The target is a YciI family protein from bacteria, with the sequence: MIVVSLSYKVPLDVVEFHSPAHMEWVNDGYAKGLFVASGRKSPRTGGILLSTATLEEVQAAVERDPFNVNGVAAFDIEEFVPTRVAEGYEALLPVTE
The starting binder is an antibody Fv, its heavy and light variable domains: VH: EVQLQQSGAELVKPGASVKLSCTASGFNAKDTIAHWVKQRPEQGLEWIGRIIVLFGGTKYDPKFQGKATITADTSSNSAYLQLSSLTSEDTAVYYCSRLDVYTLFEYWGQGTLVTVSA VL: DIQMTQSPSSLSASLGGKVTITCKASQDIYKQLAWYQHKPGKGPRLLIHYADELQPGIPSRFSGSGSGRDYSFSISNLEPEDIATYYCLQQYDTGTFGGGTKLEIK

Co-folded model of the target and the binder:
């Protein structure tokens, strides 16, 4: 499972300018089944995206994010293997079959 | 080649209004954030507000709410600062800037002196 | 309402020397801080954004650092052209300039 943490590195007004294009990229990711969850950090310092795709697939997608292309945010991409999930969250576990 | 030209010095009476202009040449002004900054004689810089030119979205320092109005006209590559109900406290040099949202380069005008005098 | 405390208000240094200016915010501003140079008769000049990111064309002898509420700006190898007033600007919520630091070179 992949965690993408992005942190803004430009004024928030510049972030607001680029947000529509970034959201198109996010929506495309959901349409392709790339993302399972995403959201804004609290306080507003960036965002997080969660993926069950491969590290290579997520890295390739992040290269095309308008926030990356235009230098709006710094990206930290980390993989982990879920070993426990709460009841109702079994879809996050690695496929065993 | 790339310039921000600010309108000329203003001498105005208390209670009047004034509209300052800041016109871009040599770059794509619609893809900018325009800022206005005030400097009173022998004092530091004060941030007034900004407009995201493409969307028309404005923000102001609470101190300038009701005093300042920032607008933009993409057809003339101009941004404007209107100051209302002028007092001696409004005597200052006013600077404009344009931040390019793609390159993050920031262009500045030379300032406009506004003098409020009876 | 975010307040910025800039120190010192003035300083004097020798050519080729190094100076450091600080800004303290009243709250965390998450590196949403810029450093400006201002010379009389000219508009301000952006030197550094996001606390430590140097603007294109700005010499590497200018540098910034910090996080949270505490930020620093330094100039090394001082040159005569560095005579100016320097300001920090927070842009996390609206904008707030520090009080400024007037640099003289003797």
């Amino acid at each position: 499972m992949i965690v993408v943490s992005l942190s803004y590195k430009v004024p928030l007004d510049v972030v607001e300018f680029h947000s529509p294009a970034h959201m198109e990229w996010v929506n495309d990711g959901y349409a392709k089944g790339l993302f399972v969850a995403s959201g804004r950090k609290s306080p507003r310092t960036g965002g997080i995206l969660l993926s069950t795709a491969t590290l290579e697939e997520v890295q390739a997608a992040v290269e095309r994010d308008p926030f990356n292309v235009n230098g709006v945010a710094a990206f930290d991409i980390e993989e982990f293997v879920p070993t426990r999930v709460a009841e109702g969250y079994e879809a996050l576990l690695p496929v065993t079959e | 080649e790339v310039q921000l030209q600010q309108s000329g010095a203003e001498l105005v009476k208390p209670g009047a209004s004034v509209k300052l202009s800041c016109t871009a040449s040599g770059f794509n002004a619609k893809d900018t954030i325009a800022h206005w900054v005030k400097q009173r004689p022998e004092q530091g810089l004060e941030w007034i507000g900004r407009i995201i030119v493409l969307f028309g979205g404005t923000k102001y320092d609470p101190k300038f709410q009701g005093k300042a109005t920032i607008t933009a006209d993409t057809s003339s590559n101009s941004a404007y600062l209107q100051l209302s109900s002028l007092t001696s406290e409004d005597t200052a040099v006013y600077y404009c800037s344009r931040l390019d949202v793609y390159t993050l380069f920031e262009y500045w005008g030379q300032g406009t002196l506004v003098t409020v005098s009876a | 309402d975010i307040q910025m405390t800039q120190s010192p208000s003035s300083l004097s240094a020798s050519l080729g020397g190094k100076v450091t200016i600080t800004c303290k915010a009243s709250q965390d501003i998450y590196k949403q801080l810029a450093w400006y140079q201002h010379k009389p008769g000219k508009g301000p000049r952006l030197l550094i954004h996001y606390a430590d990111e140097l603007q294109p064309g700005i010499p590497s002898r200018f540098s910034g650092s910090g996080s949270g509420r505490d930020y620093s700006f330094s100039i090394s190898n001082l040159e005569p052209e560095d005579i100016a007033t320097y300001y920090c600007l927070q842009q996390y919520d609206t904008g707030t300039f520090g009080g400024g630091t007037k640099l003289e070179i003797k």

Residues were numbered sequentially along each chain shown, so the numbers may differ from standard antibody schemes. Every effect on binding described here came from computed structures and a computed interface score; nothing was measured in a laboratory.

The site centered on a target helix running from Leu12 to Pro20, together with the stretch just before it, Tyr8 to Pro11. A loop at Pro43 to Thr45 and the helical residue Asn70 completed it. The surface was mixed: Phe17, Val14 and Leu12 offered greasy contacts, Asp13 and Glu16 carried negative charge, and exposed backbone offered hydrogen bonds. In the starting model the heavy chain covered the helix, with Arg50 forming salt bridges to Asp13 and Glu16 while several side chains gathered around Phe17. The light chain covered the preceding stretch and the Pro43 loop. Each design below was built on the best design so far and compared with it.

With the heavy-chain mutation p.Asp31Thr, the antibody was predicted to bind the target just like the best design so far, which stayed unchanged. Asp31, in CDR-H1, had rested against target Phe17, and Thr31 did the same. The aspartate's charge had no charged partner in the model, which probably explains why a small neutral residue could replace it.

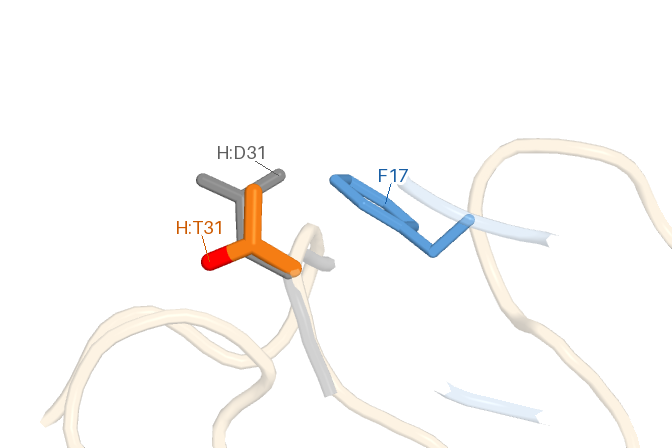
Heavy-chain p.Asp31Thr beside target Phe17, with the old side chain in gray, the new one in orange and the target residue in blue. The close-ups each come from a single predicted structure, whose polar contacts are dashed; the description keeps to bonds found in a majority of the models.

The light-chain p.Gln32Arg variant was next, and the computed verdict was an impaired binder; glutamine was kept. Gln32, in CDR-L1, had used its side chain to hydrogen bond with the backbone of target Val10 and Leu12 while lying against Pro11. Arg32 gave up these contacts and leaned on Tyr8 instead. Light Tyr50 also lost its hydrogen bond to the Tyr8 backbone, and heavy Asp31 and Leu104 lost contacts with Phe17 and Val14. The longer, charged arginine was probably a poor substitute for a compact, neutral side chain here.

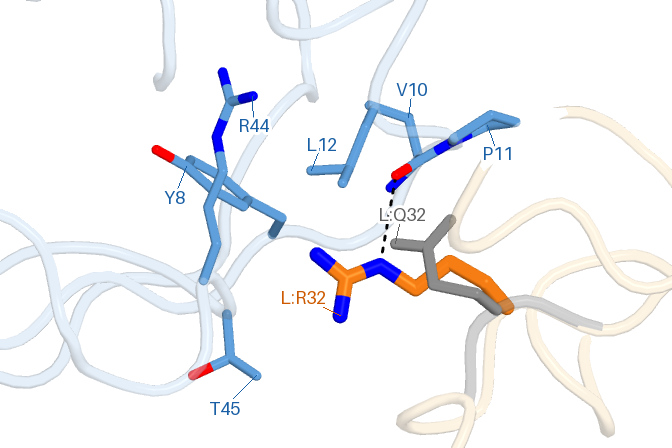
Light-chain p.Gln32Arg, shown with target Tyr8, Val10, Pro11, Leu12, Arg44 and Thr45.

Introduced into the best design so far, the light-chain mutation p.Glu53Asn produced a predicted gain in binding to the target, and Asn53 was carried forward. Glu53, in CDR-L2, had made no lasting contact, and Asn53 only grazed target Lys9. So slight a touch does not explain the gain, especially as removing a negative charge near a lysine would not ordinarily be expected to help.

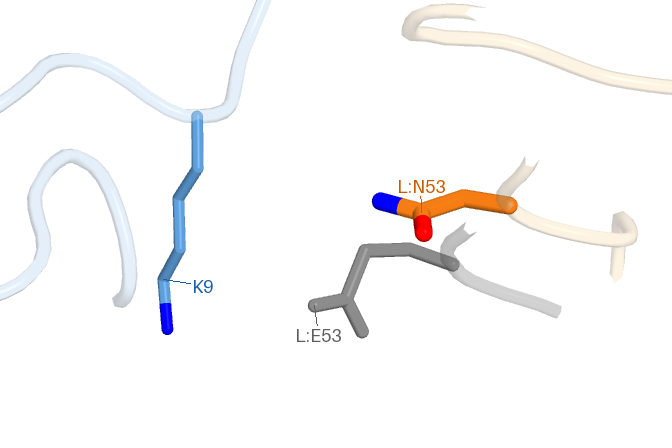
Light-chain p.Glu53Asn near target Lys9.

With heavy p.Leu54Arg, heavy p.Phe55Tyr and light p.Thr94Tyr together, the antibody was predicted to bind the target more tightly, and all three mutations were carried forward. In CDR-H2, Arg54 kept the contact with target Phe17 that Leu54 had made. Tyr55 kept Phe55's packing against Phe17 and Pro20, and its side chain added a hydrogen bond to the Phe17 backbone. Light residue 94, in CDR-L3, had no lasting target contact before or after. The new hydroxyl at heavy 55 is a plausible contributor, but this design could not separate the three effects.

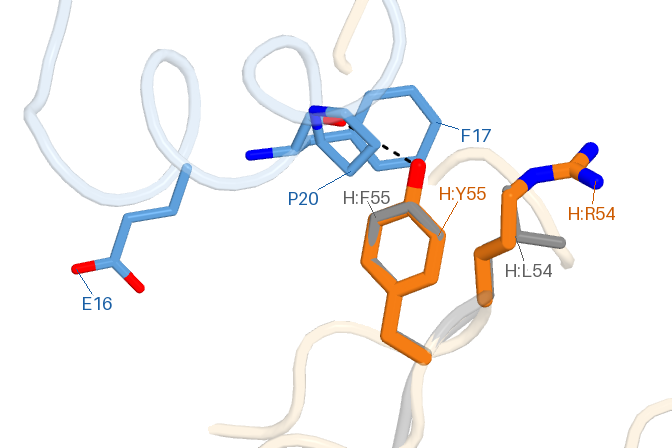
Heavy-chain p.Leu54Arg and p.Phe55Tyr around target Glu16, Phe17 and Pro20.

The next variant combined heavy p.Val101Leu, light p.Tyr30Phe and light p.Tyr92Phe, and its computed verdict was a severely impaired binder; none was kept. Leu101, in CDR-H3, still packed on target Phe17 and kept its backbone hydrogen bond to His18, while also reaching Val14. Phe30 retained Tyr30's contacts with Pro43 and Thr45, but Phe92 lost Tyr92's contact with Leu12. Elsewhere, heavy Ile33 lost Val14 and heavy Tyr55 lost Pro20. The bulkier leucine may have disturbed its neighbors, though the combination leaves the cause open.

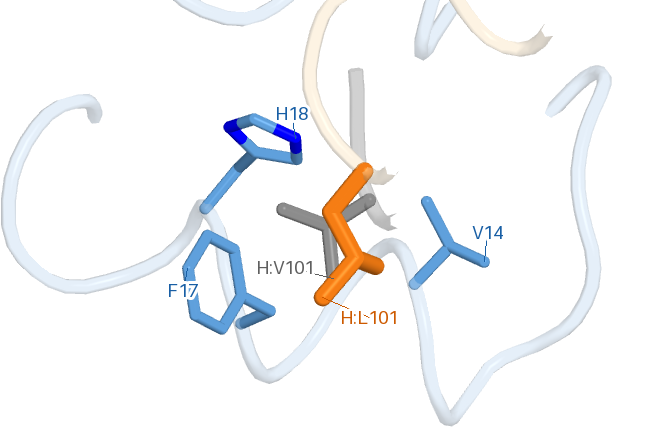
Heavy-chain p.Val101Leu with target Val14, Phe17 and His18.

Introduced into the best design so far, the light-chain mutation p.Gln91Ser produced no net change in predicted binding, and Gln91 remained. This CDR-L3 glutamine had lain against target Pro11; the shorter serine left Pro11 and only skimmed Leu12. The contact with Pro11 was evidently worth little in the model, perhaps because a polar side chain gains little from a proline surface.

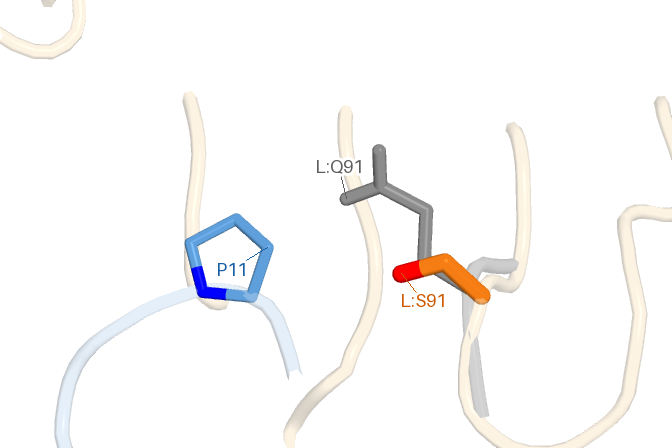
Light-chain p.Gln91Ser near target Pro11.

With heavy p.Arg50Ser, heavy p.Leu99Met and heavy p.Tyr102Thr together, the antibody was predicted to bind the target more loosely, so the best design so far stood. Arg50, in CDR-H2, had made salt bridges to target Asp13 and Glu16; Ser50 managed only a hydrogen bond to Asp13. In CDR-H3, Met99 gained packing on Pro11, but Thr102 lost all of Tyr102's lasting contacts with Phe17, His18 and Asn70. Heavy Lys59 formed salt bridges to both acids, and light Tyr92 hydrogen bonded to the Arg44 backbone. Those gains apparently did not make up for the lost charge and aromatic surface, whose separate shares remain unknown.

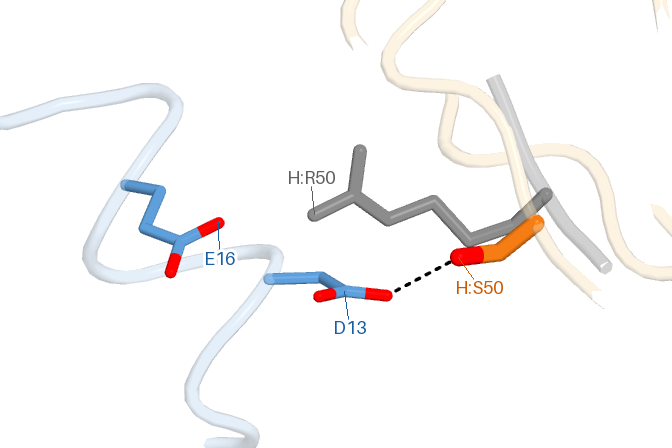
Heavy-chain p.Arg50Ser beside target Asp13 and Glu16.

The heavy-chain p.Lys30Leu variant followed, and its computed verdict was an equivalent binder; Lys30 was retained. In CDR-H1, Lys30 had made only a glancing contact with target Phe17, and Leu30 made no lasting one. With so little interaction at stake, exchanging charge for grease probably had little to act on.

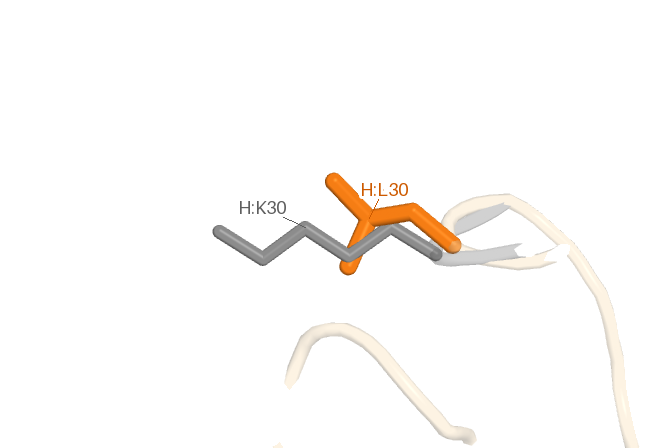
Heavy-chain p.Lys30Leu, with no target residue close enough to be drawn.

Introduced into the best design so far, heavy p.Arg50Leu, heavy p.Tyr55Leu and light p.Tyr92Phe together produced a predicted loss in binding to the target, and none was adopted. Leu50 still packed on target Asp13 but could not form Arg50's salt bridges, although heavy Lys59 again bridged Asp13 and Glu16. Leu55 kept only Pro20, losing Tyr55's packing on Phe17 and the hydrogen bond to its backbone. Phe92 kept the contact with Leu12, so its loss in the earlier triple mutant was not inherent to phenylalanine. The likeliest costs were the lost charge at 50 and the lost aromatic ring and hydroxyl at 55, but the design did not divide them.

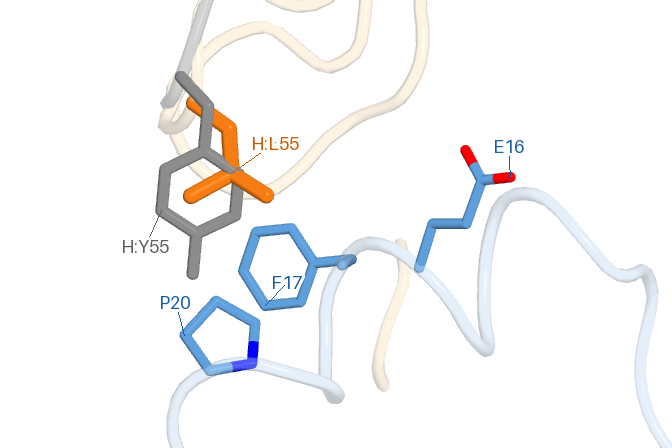
Heavy-chain p.Tyr55Leu with target Glu16, Phe17 and Pro20.

With the heavy-chain mutation p.Gly56Ala, the antibody was predicted to bind the target just like the best design so far, and Gly56 stayed. Neither residue had a lasting target contact, although both sat in CDR-H2 next to the important position 55. A single added methyl group was probably too small a change to disturb the loop.

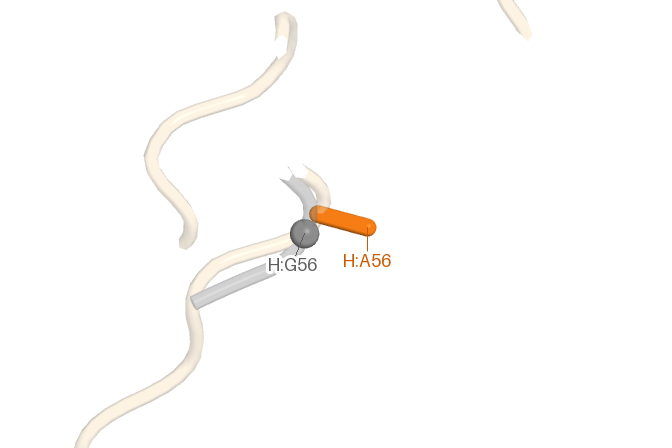
Heavy-chain p.Gly56Ala, with no target residue close enough to be drawn.

The light-chain p.Lys31Asn variant was tested next, and the computed verdict was an equivalent binder; Lys31 was kept. Neither side chain held a lasting contact from this CDR-L1 position. Light Tyr50 gained packing on target Val10, without any visible benefit to the prediction. The lysine's charge had no partner on the target, so its removal probably cost little.

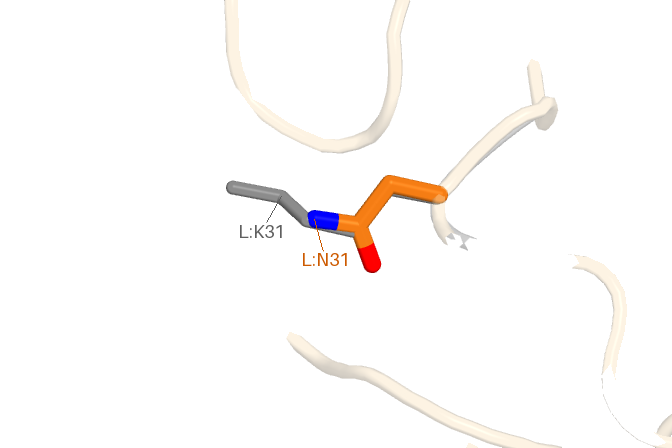
Light-chain p.Lys31Asn, with no target residue close enough to be drawn.

Introduced into the best design so far, the heavy-chain mutation p.Ile33Ser produced a predicted loss in binding to the target, and Ile33 was retained. This CDR-H1 isoleucine had packed on target Asp13 and Val14. Ser33 stayed against Asp13 and hydrogen bonded to it, but lost Val14. Heavy His35 also gained a hydrogen bond to Asp13, and heavy Leu99 packed on Pro11 and Val14. Since this was a single mutation, the loss belongs to position 33: the greasy bulk of isoleucine was probably worth more than the added polar contacts.

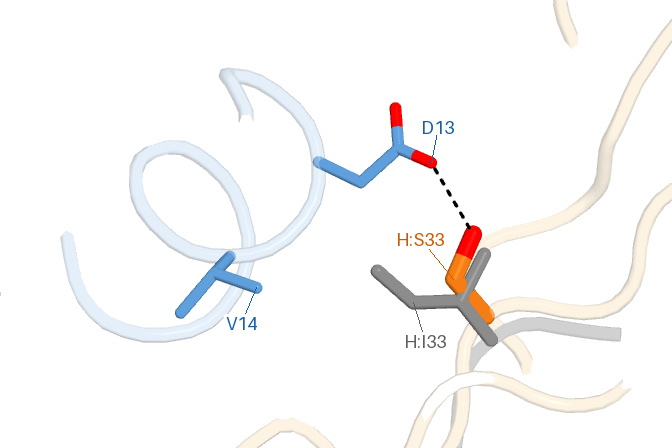
Heavy-chain p.Ile33Ser beside target Asp13 and Val14.

With heavy p.Asp31Asn, heavy p.Arg54Tyr and heavy p.Tyr55Leu together, the antibody was predicted to bind the target much more loosely, so all three were dropped. Asn31 and Tyr54 both still packed on target Phe17, as Asp31 and Arg54 had. Leu55, however, made only faint contact with Glu16, Phe17 and Pro20, and lost the hydrogen bond to the Phe17 backbone. The lost tyrosine at 55 is the clearest candidate for the damage, though the other two mutations cannot be excluded.

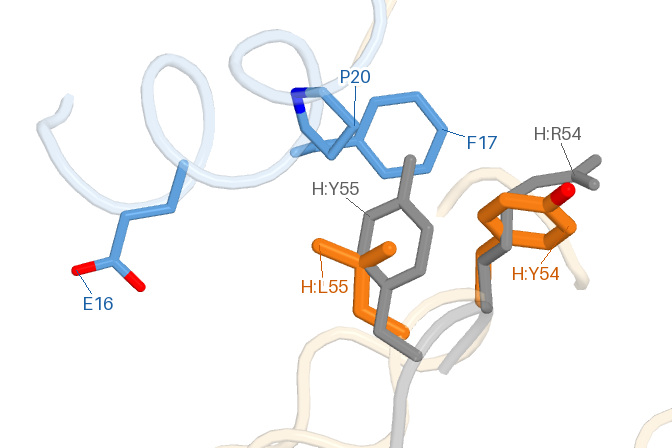
Heavy-chain p.Arg54Tyr and p.Tyr55Leu around target Glu16, Phe17 and Pro20.

The next variant carried heavy p.Tyr55Arg, heavy p.Tyr102Ser and light p.Tyr30Asn, and its computed verdict was a severely impaired binder; the tyrosines stayed. Arg55 hydrogen bonded to the backbone of target Glu16 and Phe17 and touched Pro20, but no longer packed on Phe17. Ser102 lost its lasting contacts, and Asn30 kept Thr45 but not Pro43. Heavy Val101 lost its backbone hydrogen bond to His18, and heavy Leu104 lost Val10. New contacts appeared too: heavy Lys59 bridged Glu16, light Tyr50 packed on Val10, and light Tyr92 hydrogen bonded to the Arg44 backbone. Together they probably could not replace three aromatic side chains.

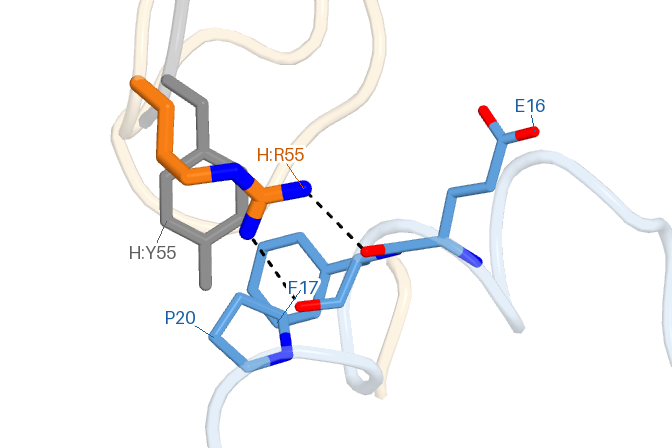
Heavy-chain p.Tyr55Arg with target Glu16, Phe17 and Pro20.

Introduced into the best design so far, heavy p.Tyr55Phe, heavy p.Tyr102Ile and light p.Tyr50Val together produced a predicted loss in binding to the target, and none was carried forward. Phe55 kept the packing on target Phe17 and Pro20 but not the hydrogen bond. Ile102 merely brushed His18 and Asn70. In CDR-L2, Val50 packed on Lys9, Val10 and Pro11, but gave up Tyr50's contact with Tyr8 and the hydrogen bond to its backbone. Losing hydroxyls and aromatic surface probably hurt, in proportions the design could not show.

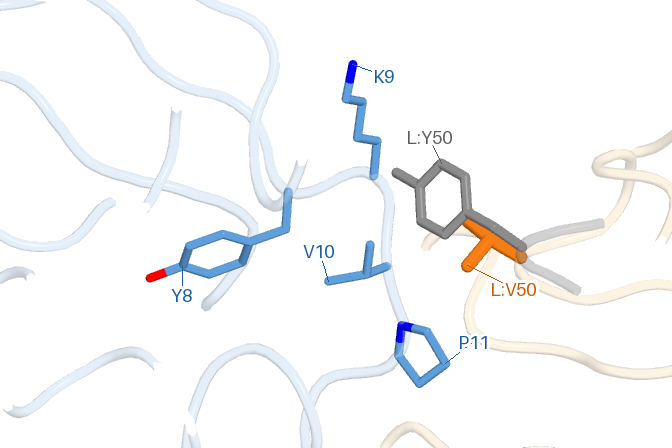
Light-chain p.Tyr50Val with target Tyr8, Lys9, Val10 and Pro11.

The overall best was therefore the design carrying light p.Glu53Asn and p.Thr94Tyr with heavy p.Leu54Arg and p.Phe55Tyr, predicted to bind far better than the starting antibody: VH: EVQLQQSGAELVKPGASVKLSCTASGFNAKDTIAHWVKQRPEQGLEWIGRIIVRYGGTKYDPKFQGKATITADTSSNSAYLQLSSLTSEDTAVYYCSRLDVYTLFEYWGQGTLVTVSA VL: DIQMTQSPSSLSASLGGKVTITCKASQDIYKQLAWYQHKPGKGPRLLIHYADNLQPGIPSRFSGSGSGRDYSFSISNLEPEDIATYYCLQQYDYGTFGGGTKLEIK

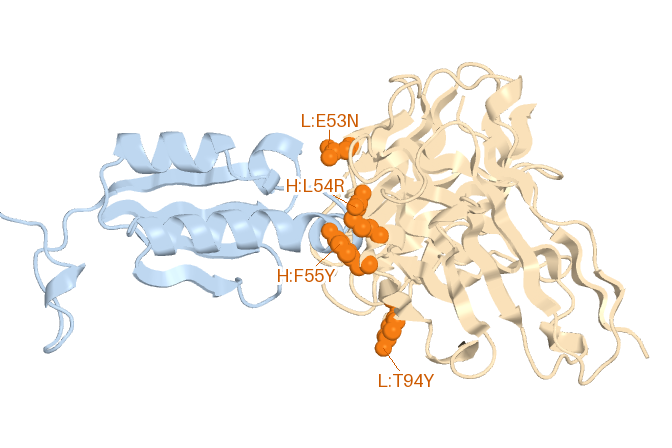
The whole final complex, with the target in pale blue, the binder in pale orange and the side chains that differ from the start as orange spheres.

What did this target want from a binder? The predictions most clearly favored a greasy side chain at heavy 33, against Val14 and Asp13, and a neutral glutamine at light 32, where it could hydrogen bond to the backbone of Val10 and Leu12. Single mutations supported both. Asparagine at light 53 was also favored on its own, for reasons the contacts did not reveal.

Other lessons rest on combined mutations and deserve more caution. At heavy 55, tyrosine joined packing on Phe17 and Pro20 with a hydrogen bond to the Phe17 backbone; every design that replaced it with leucine, arginine or phenylalanine was predicted to be worse. Heavy 102 appeared to need an aromatic side chain beside Phe17, His18 and Asn70, since threonine, serine and isoleucine all appeared in weaker designs. Heavy 50 appeared to need a positive charge facing Asp13 and Glu16, and rescue by Lys59 did not restore the predicted binding. Tyrosine at light 50, with its reach to Tyr8, was likewise the safer choice.

By contrast, threonine at heavy 31, leucine at heavy 30, alanine at heavy 56, and asparagine at light 31 or serine at light 91 were each tolerated alone. The predictions therefore favored keeping the greasy and aromatic contacts along the helix, the positive charge opposite its acids, and the side chains that bond to exposed backbone. They advised against trading these for small or mismatched residues, even when new polar contacts appeared in return.